Q: A glutamate sits on a helix at this site, beside a patch of leucines and prolines. What protein is this, and what faces it?

A: The target is a phosphoesterase from Chloroflexota, possibly just one domain, and the binder is a nanobody. Every structure and binding effect described here is computed, not measured.

Q: These are the sequences, numbered sequentially rather than by an antibody scheme.

Target: MLQLGLIADTHNHQPHVLRAVEHFRAEGISTVLHAGDVTGLEVLELLTPFELWVAWGNVDRDERLPGRVALVGTPGTVHGAYVHSLTFDGRKLALVHGDNVPQLTHLIEAGEYDYVIHGHTHRLRDERSGRTRVINPGALGGSGLPPKTFAILEPATGQLQILEV

Starting nanobody: QVQLQESGGGLVQAGGSLRLSCAASGIISSRNVVAWYRQTPGKQRERIAIIFFNGDTNYVDSVKGRFTISRDDAKNTMYLQMNSLIPEDTAVYYCNLRQYGEDDADSFWGRGTQVTVSS

Predicted complex (target, then binder):
Amino acid sequence: MLQLGLIADTHNHQPHVLRAVEHFRAEGISTVLHAGDVTGLEVLELLTPFELWVAWGNVDRDERLPGRVALVGTPGTVHGAYVHSLTFDGRKLALVHGDNVPQLTHLIEAGEYDYVIHGHTHRLRDERSGRTRVINPGALGGSGLPPKTFAILEPATGQLQILEV
Amino acid sequence: QVQLQESGGGLVQAGGSLRLSCAASGIISSRNVVAWYRQTPGKQRERIAIIFFNGDTNYVDSVKGRFTISRDDAKNTMYLQMNSLIPEDTAVYYCNLRQYGEDDADSFWGRGTQVTVSS
Repeated sequence: MLQLGLIADTHNHQPHVLRAVEHFRAEGISTVLHAGDVTGLEVLELLTPFELWVAWGNVDRDERLPGRVALVGTPGTVHGAYVHSLTFDGRKLALVHGDNVPQLTHLIEAGEYDYVIHGHTHRLRDERSGRTRVINPGALGGSGLPPKTFAILEPATGQLQILEV
Repeated sequence: QVQLQESGGGLVQAGGSLRLSCAASGIISSRNVVAWYRQTPGKQRERIAIIFFNGDTNYVDSVKGRFTISRDDAKNTMYLQMNSLIPEDTAVYYCNLRQYGEDDADSFWGRGTQVTVSS
């Protein structure tokens, strides 16, 4: 069954990203969802082994990171947007950063998605709103209190693992 | 302090091969990533190959199947074998080593070596 790596709020913390990368590769994971606040090209370079979906965060916008993705040299493996609507194993998933609170609330409440994945708050979240499961994998970098975390989701079964770095 | 020195560049005819070397001096942690970048005039550096400390590799599509990144930890030397060279491969090639502690990273760059592929 397909497994997705989930990370958020990496804030260019390369050592923590590398630990997550090592774990994803050891598990045979090929798809990673990044809920934004990447902030540096170096994180994107470490993620080139994967098919990568990034929902740009408020800091990514402020640092103009979306316009610099071509510099990673791996076109077609970094899918950047402010909102992604995706399907994995027949499950619908929205990926957003979550700094636009009205947008996040709409995605959660609309009943269109099986999963809404977001970041921004730097806090673990696993809640249900009707049919929709709302997941924040926590922050992998940045300021803020430990633990720094990442996650693995199996969309077909709903199995979620939270891992600390 | 880690220092990197590339060698093996030069002029080669299309279809030819070159092997670039990147010699590292200083203390290198076991948790590191080595990459080769290239840069053509007027463009920013492009990462073309990466090798993780466990031996896993990744390549950009334009070099996949033609270039091979490798490392010899006993010699603290990293390599880029470049086969089936084409004029579009003409660039300055840079070696990059990133090494990681618990909460920090250090990045080191070589000075670059010119590769010129003539038709």

Each design makes substitutions in the template, the best nanobody so far. Rate the first, phenylalanine 52 to leucine, as positive, negative or null for predicted affinity.

A: Null, most likely, so the template stays. In CDR2, Phe52 rests against the target's Leu18 and Pro49, while the smaller leucine reaches only Pro49. Binder Phe53 picks up Leu18, and binder Arg47 replaces Tyr37 as partner to the target's Glu45. Gains and losses appear to cancel.

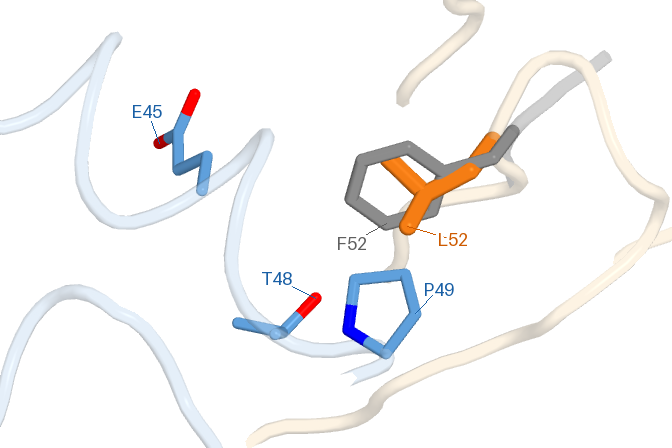
Phenylalanine 52 to leucine near target Glu45, Thr48 and Pro49, with the old side chain gray, the new orange and target residues blue. Here and below, any dashes link polar atoms that lie close in one sampled model; the description keeps to bonds found in a majority of the models.

Q: Should I expect isoleucine 28 to threonine with aspartate 103 to glutamate to boost binding?

A: No, expect a steep predicted decline, with no reliable pose. Ile28 in CDR1 has no lasting target contact, and Asp103 in CDR3 only grazes the target's His13, Pro15 and His16. Such sparse contacts don't explain the loss.

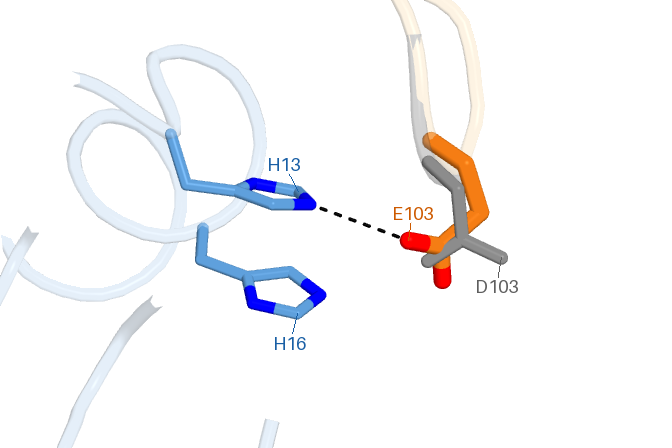
Aspartate 103 to glutamate, with target His13 and His16.

Q: Is asparagine 58 to isoleucine with arginine 98 to threonine predicted to improve on the template?

A: No, a large step backward, and the binder's placement becomes uncertain. Asn58 in CDR2 only brushes the target, but Arg98 in CDR3 lies against the target's Glu42 and forms a salt bridge with its Glu45. Short, neutral threonine cannot supply that bridge, a plausible cause, though neither substitution is isolated.

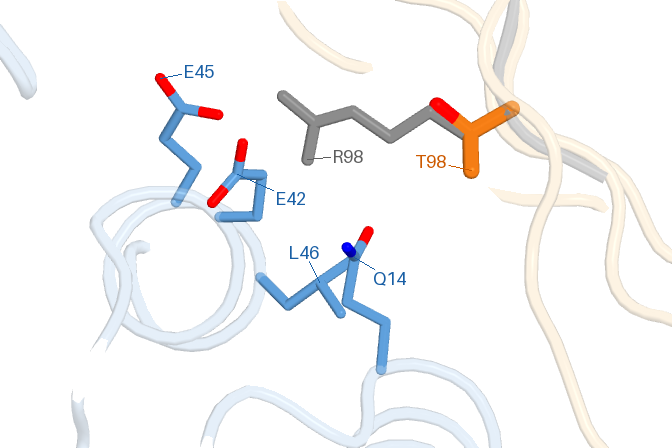
Arginine 98 to threonine, overlaid on the template's pose near target Glu42 and Glu45.

Q: Rate arginine 98 to glutamine with tyrosine 100 to phenylalanine.

A: Strongly negative in the prediction, with no dependable pose. Glutamine lacks the charge that pairs Arg98 with the target's Glu45. Tyr100, also in CDR3, covers the target's Gln14, Pro15, Leu18 and Leu46, and phenylalanine keeps its ring but drops the hydroxyl. Either loss could matter.

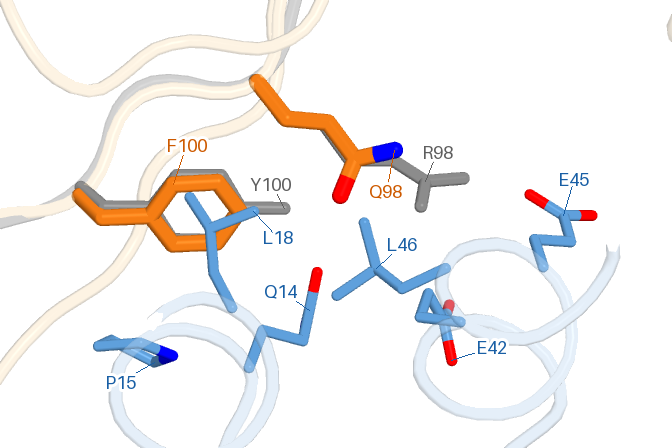
Arginine 98 to glutamine and tyrosine 100 to phenylalanine, with target Gln14, Pro15, Leu18, Glu42, Glu45 and Leu46.

Q: Should I expect a boost from arginine 31 to proline with aspartate 56 to serine?

A: No, binding is predicted to fall sharply, and no clear pose emerges. Arg31 in CDR1 pairs with the target's Glu22, despite the like charge of target Arg19 nearby. Asp56 in CDR2 pairs with the target's Arg25. Removing both salt bridges probably loosens the hold on that helix.

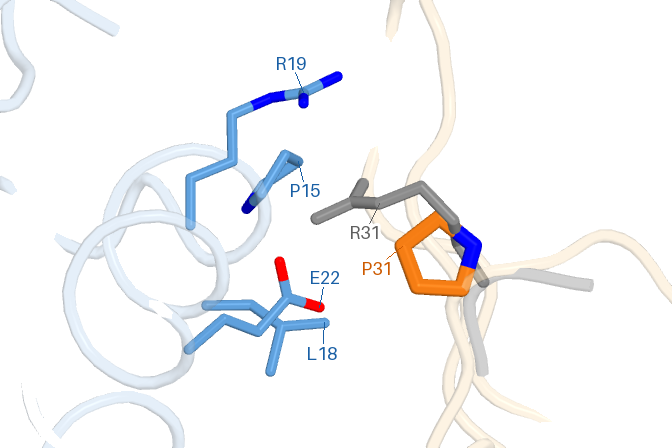
Arginine 31 to proline, overlaid on the template's pose near target Arg19 and Glu22.

Q: Does arginine 31 to phenylalanine with glycine 101 to proline improve the prediction?

A: No, it is far worse, without a trustworthy pose. Phenylalanine avoids repulsion from the target's Arg19 but cannot bridge to its Glu22. Gly101 just skims the target's Pro15, and proline there could also distort CDR3 by restricting its backbone.

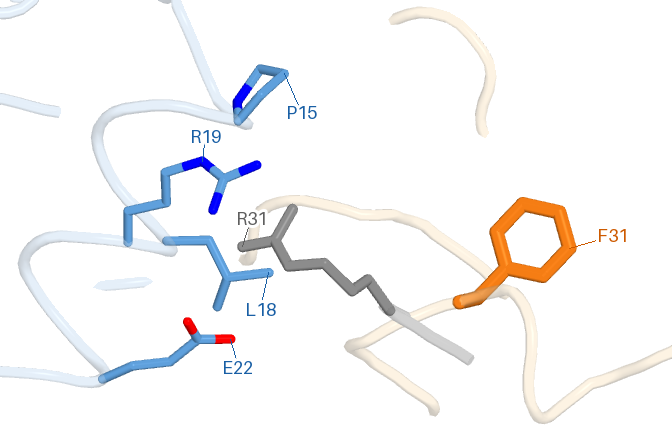
Arginine 31 to phenylalanine, overlaid on the template's pose near target Leu18, Arg19 and Glu22.

Q: How do you rate valine 34 to methionine with asparagine 54 to threonine?

A: Positive, by the prediction, and this becomes the template. Neither position, in CDR1 and CDR2 respectively, touches the target steadily before or after. Elsewhere, binder Arg47 gains a salt bridge with the target's Glu45, binder Ile50 settles against that glutamate, and binder Phe53 reaches the target's Leu18. The effect seems indirect, perhaps through how the loops sit.

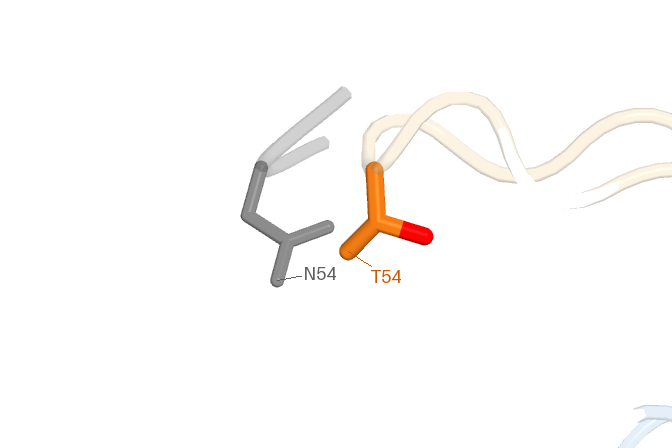
Asparagine 54 to threonine, with no target residue near enough to draw.

Q: Should I expect arginine 31 to leucine with aspartate 56 to threonine to help?

A: No, expect a large drop in predicted binding and no settled pose. The bridges to the target's Glu22 and Arg25 again go together. Leucine offers bulk and threonine a hydroxyl, but neither carries the charge these partners seem to favor.

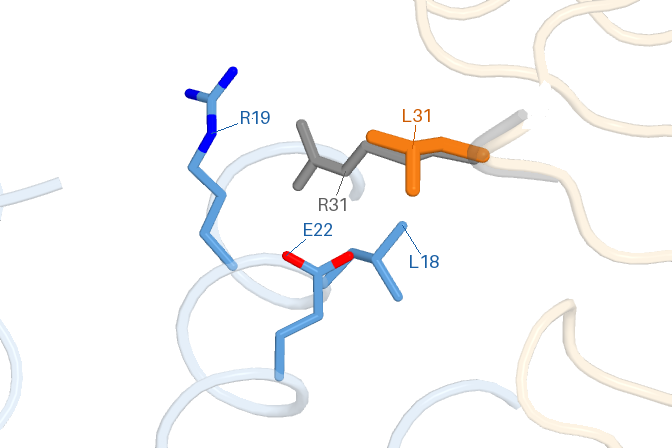
Arginine 31 to leucine, overlaid on the template's pose near target Leu18, Arg19 and Glu22.

Q: Is aspartate 56 to glutamate with aspartate 103 to leucine a predicted improvement?

A: No, a major step backward, with the pose unresolved. Glutamate keeps the charge facing the target's Arg25, but its extra length may misplace it. Leucine puts a greasy group where Asp103 grazes the target's polar His13 and His16. Either could be responsible.

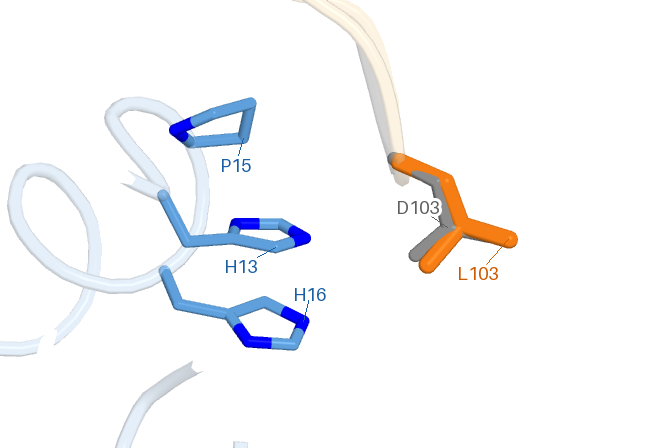
Aspartate 103 to leucine, with target His13, Pro15 and His16.

Q: Rate phenylalanine 52 to leucine on the current template.

A: Positive, the prediction says, and it is carried forward. Phe52 here touches the target's Leu46 and Pro49, and leucine keeps only Pro49. Binder Asn58 loses a hydrogen bond to the backbone of target Thr48, but binder Arg31, Thr54 and Asp56 gain packing against the target's Leu18, Arg25 and Pro49, respectively. The smaller side chain may let its neighbors close in. Since it was neutral earlier, the benefit apparently depends on Met34, Thr54 or both.

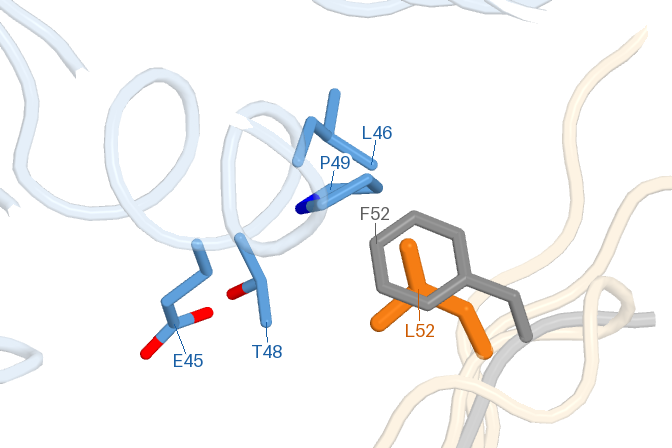
Phenylalanine 52 to leucine, with target Glu45, Leu46, Thr48 and Pro49.

Q: Should I expect leucine 52 to arginine to boost binding?

A: No, a heavy loss is predicted, with no convincing pose. Leu52 sits on the target's nonpolar Pro49. Although the target's Glu45 is nearby, a long, charged side chain probably fits poorly where both leucine and phenylalanine can pack.

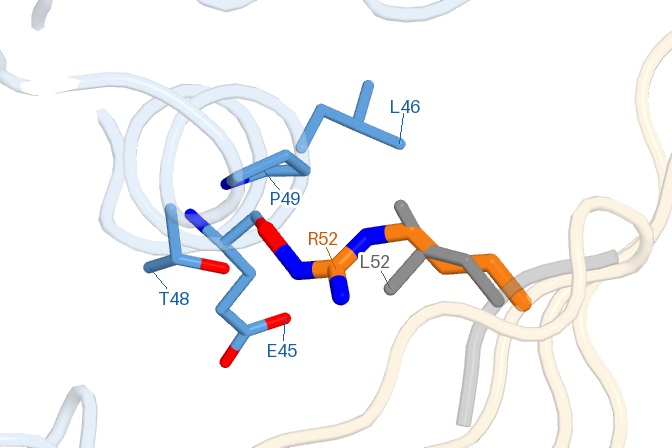
Leucine 52 to arginine, with target Glu45, Leu46, Thr48 and Pro49.

Q: Is asparagine 58 to glycine with aspartate 103 to glutamate predicted to beat the template?

A: Yes, a large improvement, and it becomes the template. Asn58 presses against the target's Thr48 and Pro75, which glycine hardly touches. Asp103 by now hydrogen-bonds to the target's His16 and bridges to its Arg19. The longer glutamate gives up Arg19 but bonds to both His13 and His16. That reach may help, as may the room glycine leaves. Yet Glu103 fared badly alongside Thr28 on the starting template, so it cannot take the credit alone.

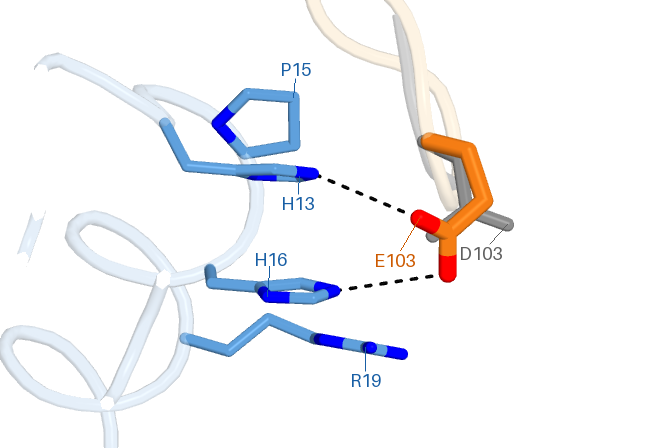
Aspartate 103 to glutamate, with target His13, Pro15, His16 and Arg19.

Q: Rate arginine 98 to glutamine with aspartate 104 to serine.

A: Strongly negative for predicted affinity. Arg98 hydrogen-bonds to the target's Gln14 and bridges to its Glu45, whereas glutamine merely brushes Gln14. Position 104 in CDR3 only skims the target's Pro15 either way. The lost arginine is the likelier cause, as every design replacing it does poorly.

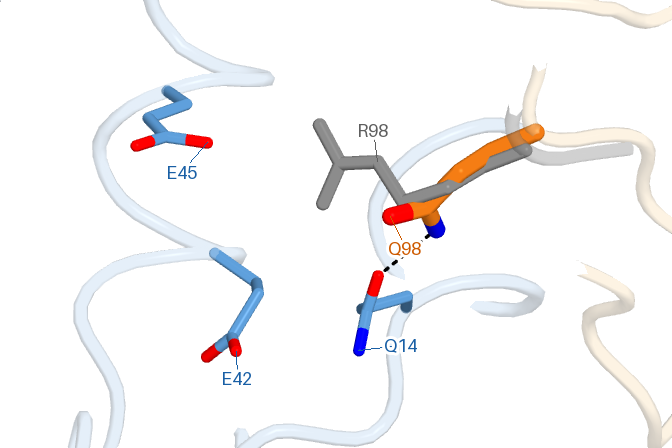
Arginine 98 to glutamine, with target Gln14, Glu42 and Glu45.

Q: Should I expect a boost from phenylalanine 53 to glutamine with tyrosine 59 to phenylalanine?

A: No, expect a steep predicted decline and a shifted pose. In CDR2, Phe53 lies against the target's Leu18 and Glu22, and Tyr59 makes a backbone-to-backbone hydrogen bond with its Pro75. Neither replacement holds a steady contact, and binder Tyr100 leaves the target's Leu46. Phenylalanine could make the same backbone bond, so losing the ring at 53 may drive the shift, though that is not isolated.

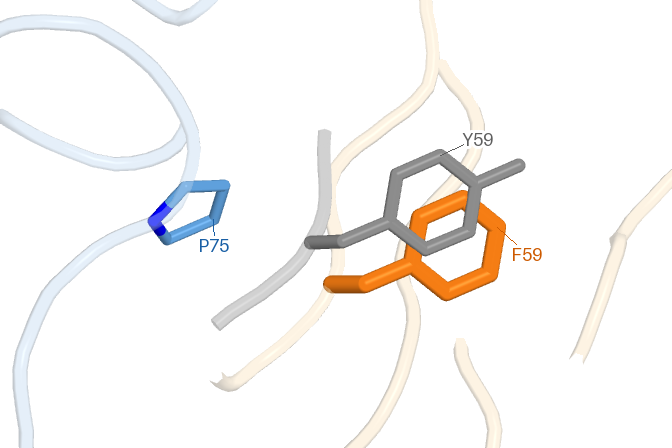
Tyrosine 59 to phenylalanine, with target Pro75.

Q: Is glutamine 99 to glutamate a predicted improvement?

A: No, a large step backward, with no reliable pose. Gln99 has no steady target contact, so contacts don't explain this. The new charge may disturb CDR3 between Arg98 and Tyr100.

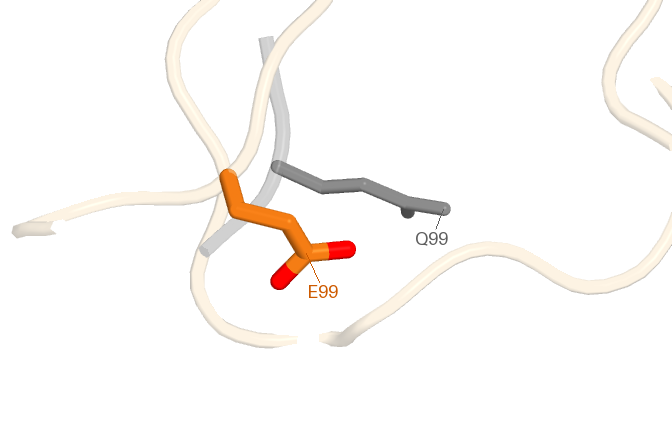
Glutamine 99 to glutamate, overlaid on the template's pose, with no target residue near enough to draw.

Q: Which design is best overall?

A: The one carrying Met34, Leu52, Thr54, Gly58 and Glu103. It is predicted to bind far better than the start, with a confidently modelled interface.

Its sequence: QVQLQESGGGLVQAGGSLRLSCAASGIISSRNVMAWYRQTPGKQRERIAIILFTGDTGYVDSVKGRFTISRDDAKNTMYLQMNSLIPEDTAVYYCNLRQYGEEDADSFWGRGTQVTVSS

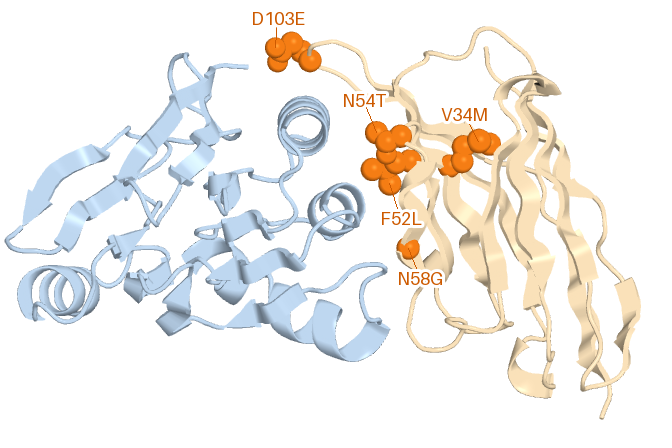
The final complex, with the target pale blue, the binder pale orange and side chains that differ from the start as orange spheres.

Q: What does this target want from a binder?

A: The predictions favor matched charges around a nonpolar patch. Binder Arg47 and Arg98 pair with the target's Glu45, binder Arg31 with its Glu22, and binder Asp56 with its Arg25. Aromatic Tyr100 and Phe53 on the binder cover the area around the target's Leu18, while binder Leu52 sits on its Pro49. At the edges, binder Glu103, introduced with Gly58, reaches the target's His13 and His16, and the backbone of binder Tyr59 holds its Pro75.

They disfavor arginine at binder position 52 and glutamate at 99, each tested alone. Less certainly, because those substitutions come in pairs, they disfavor neutralizing binder positions 31, 56 or 98, or removing the ring at 53.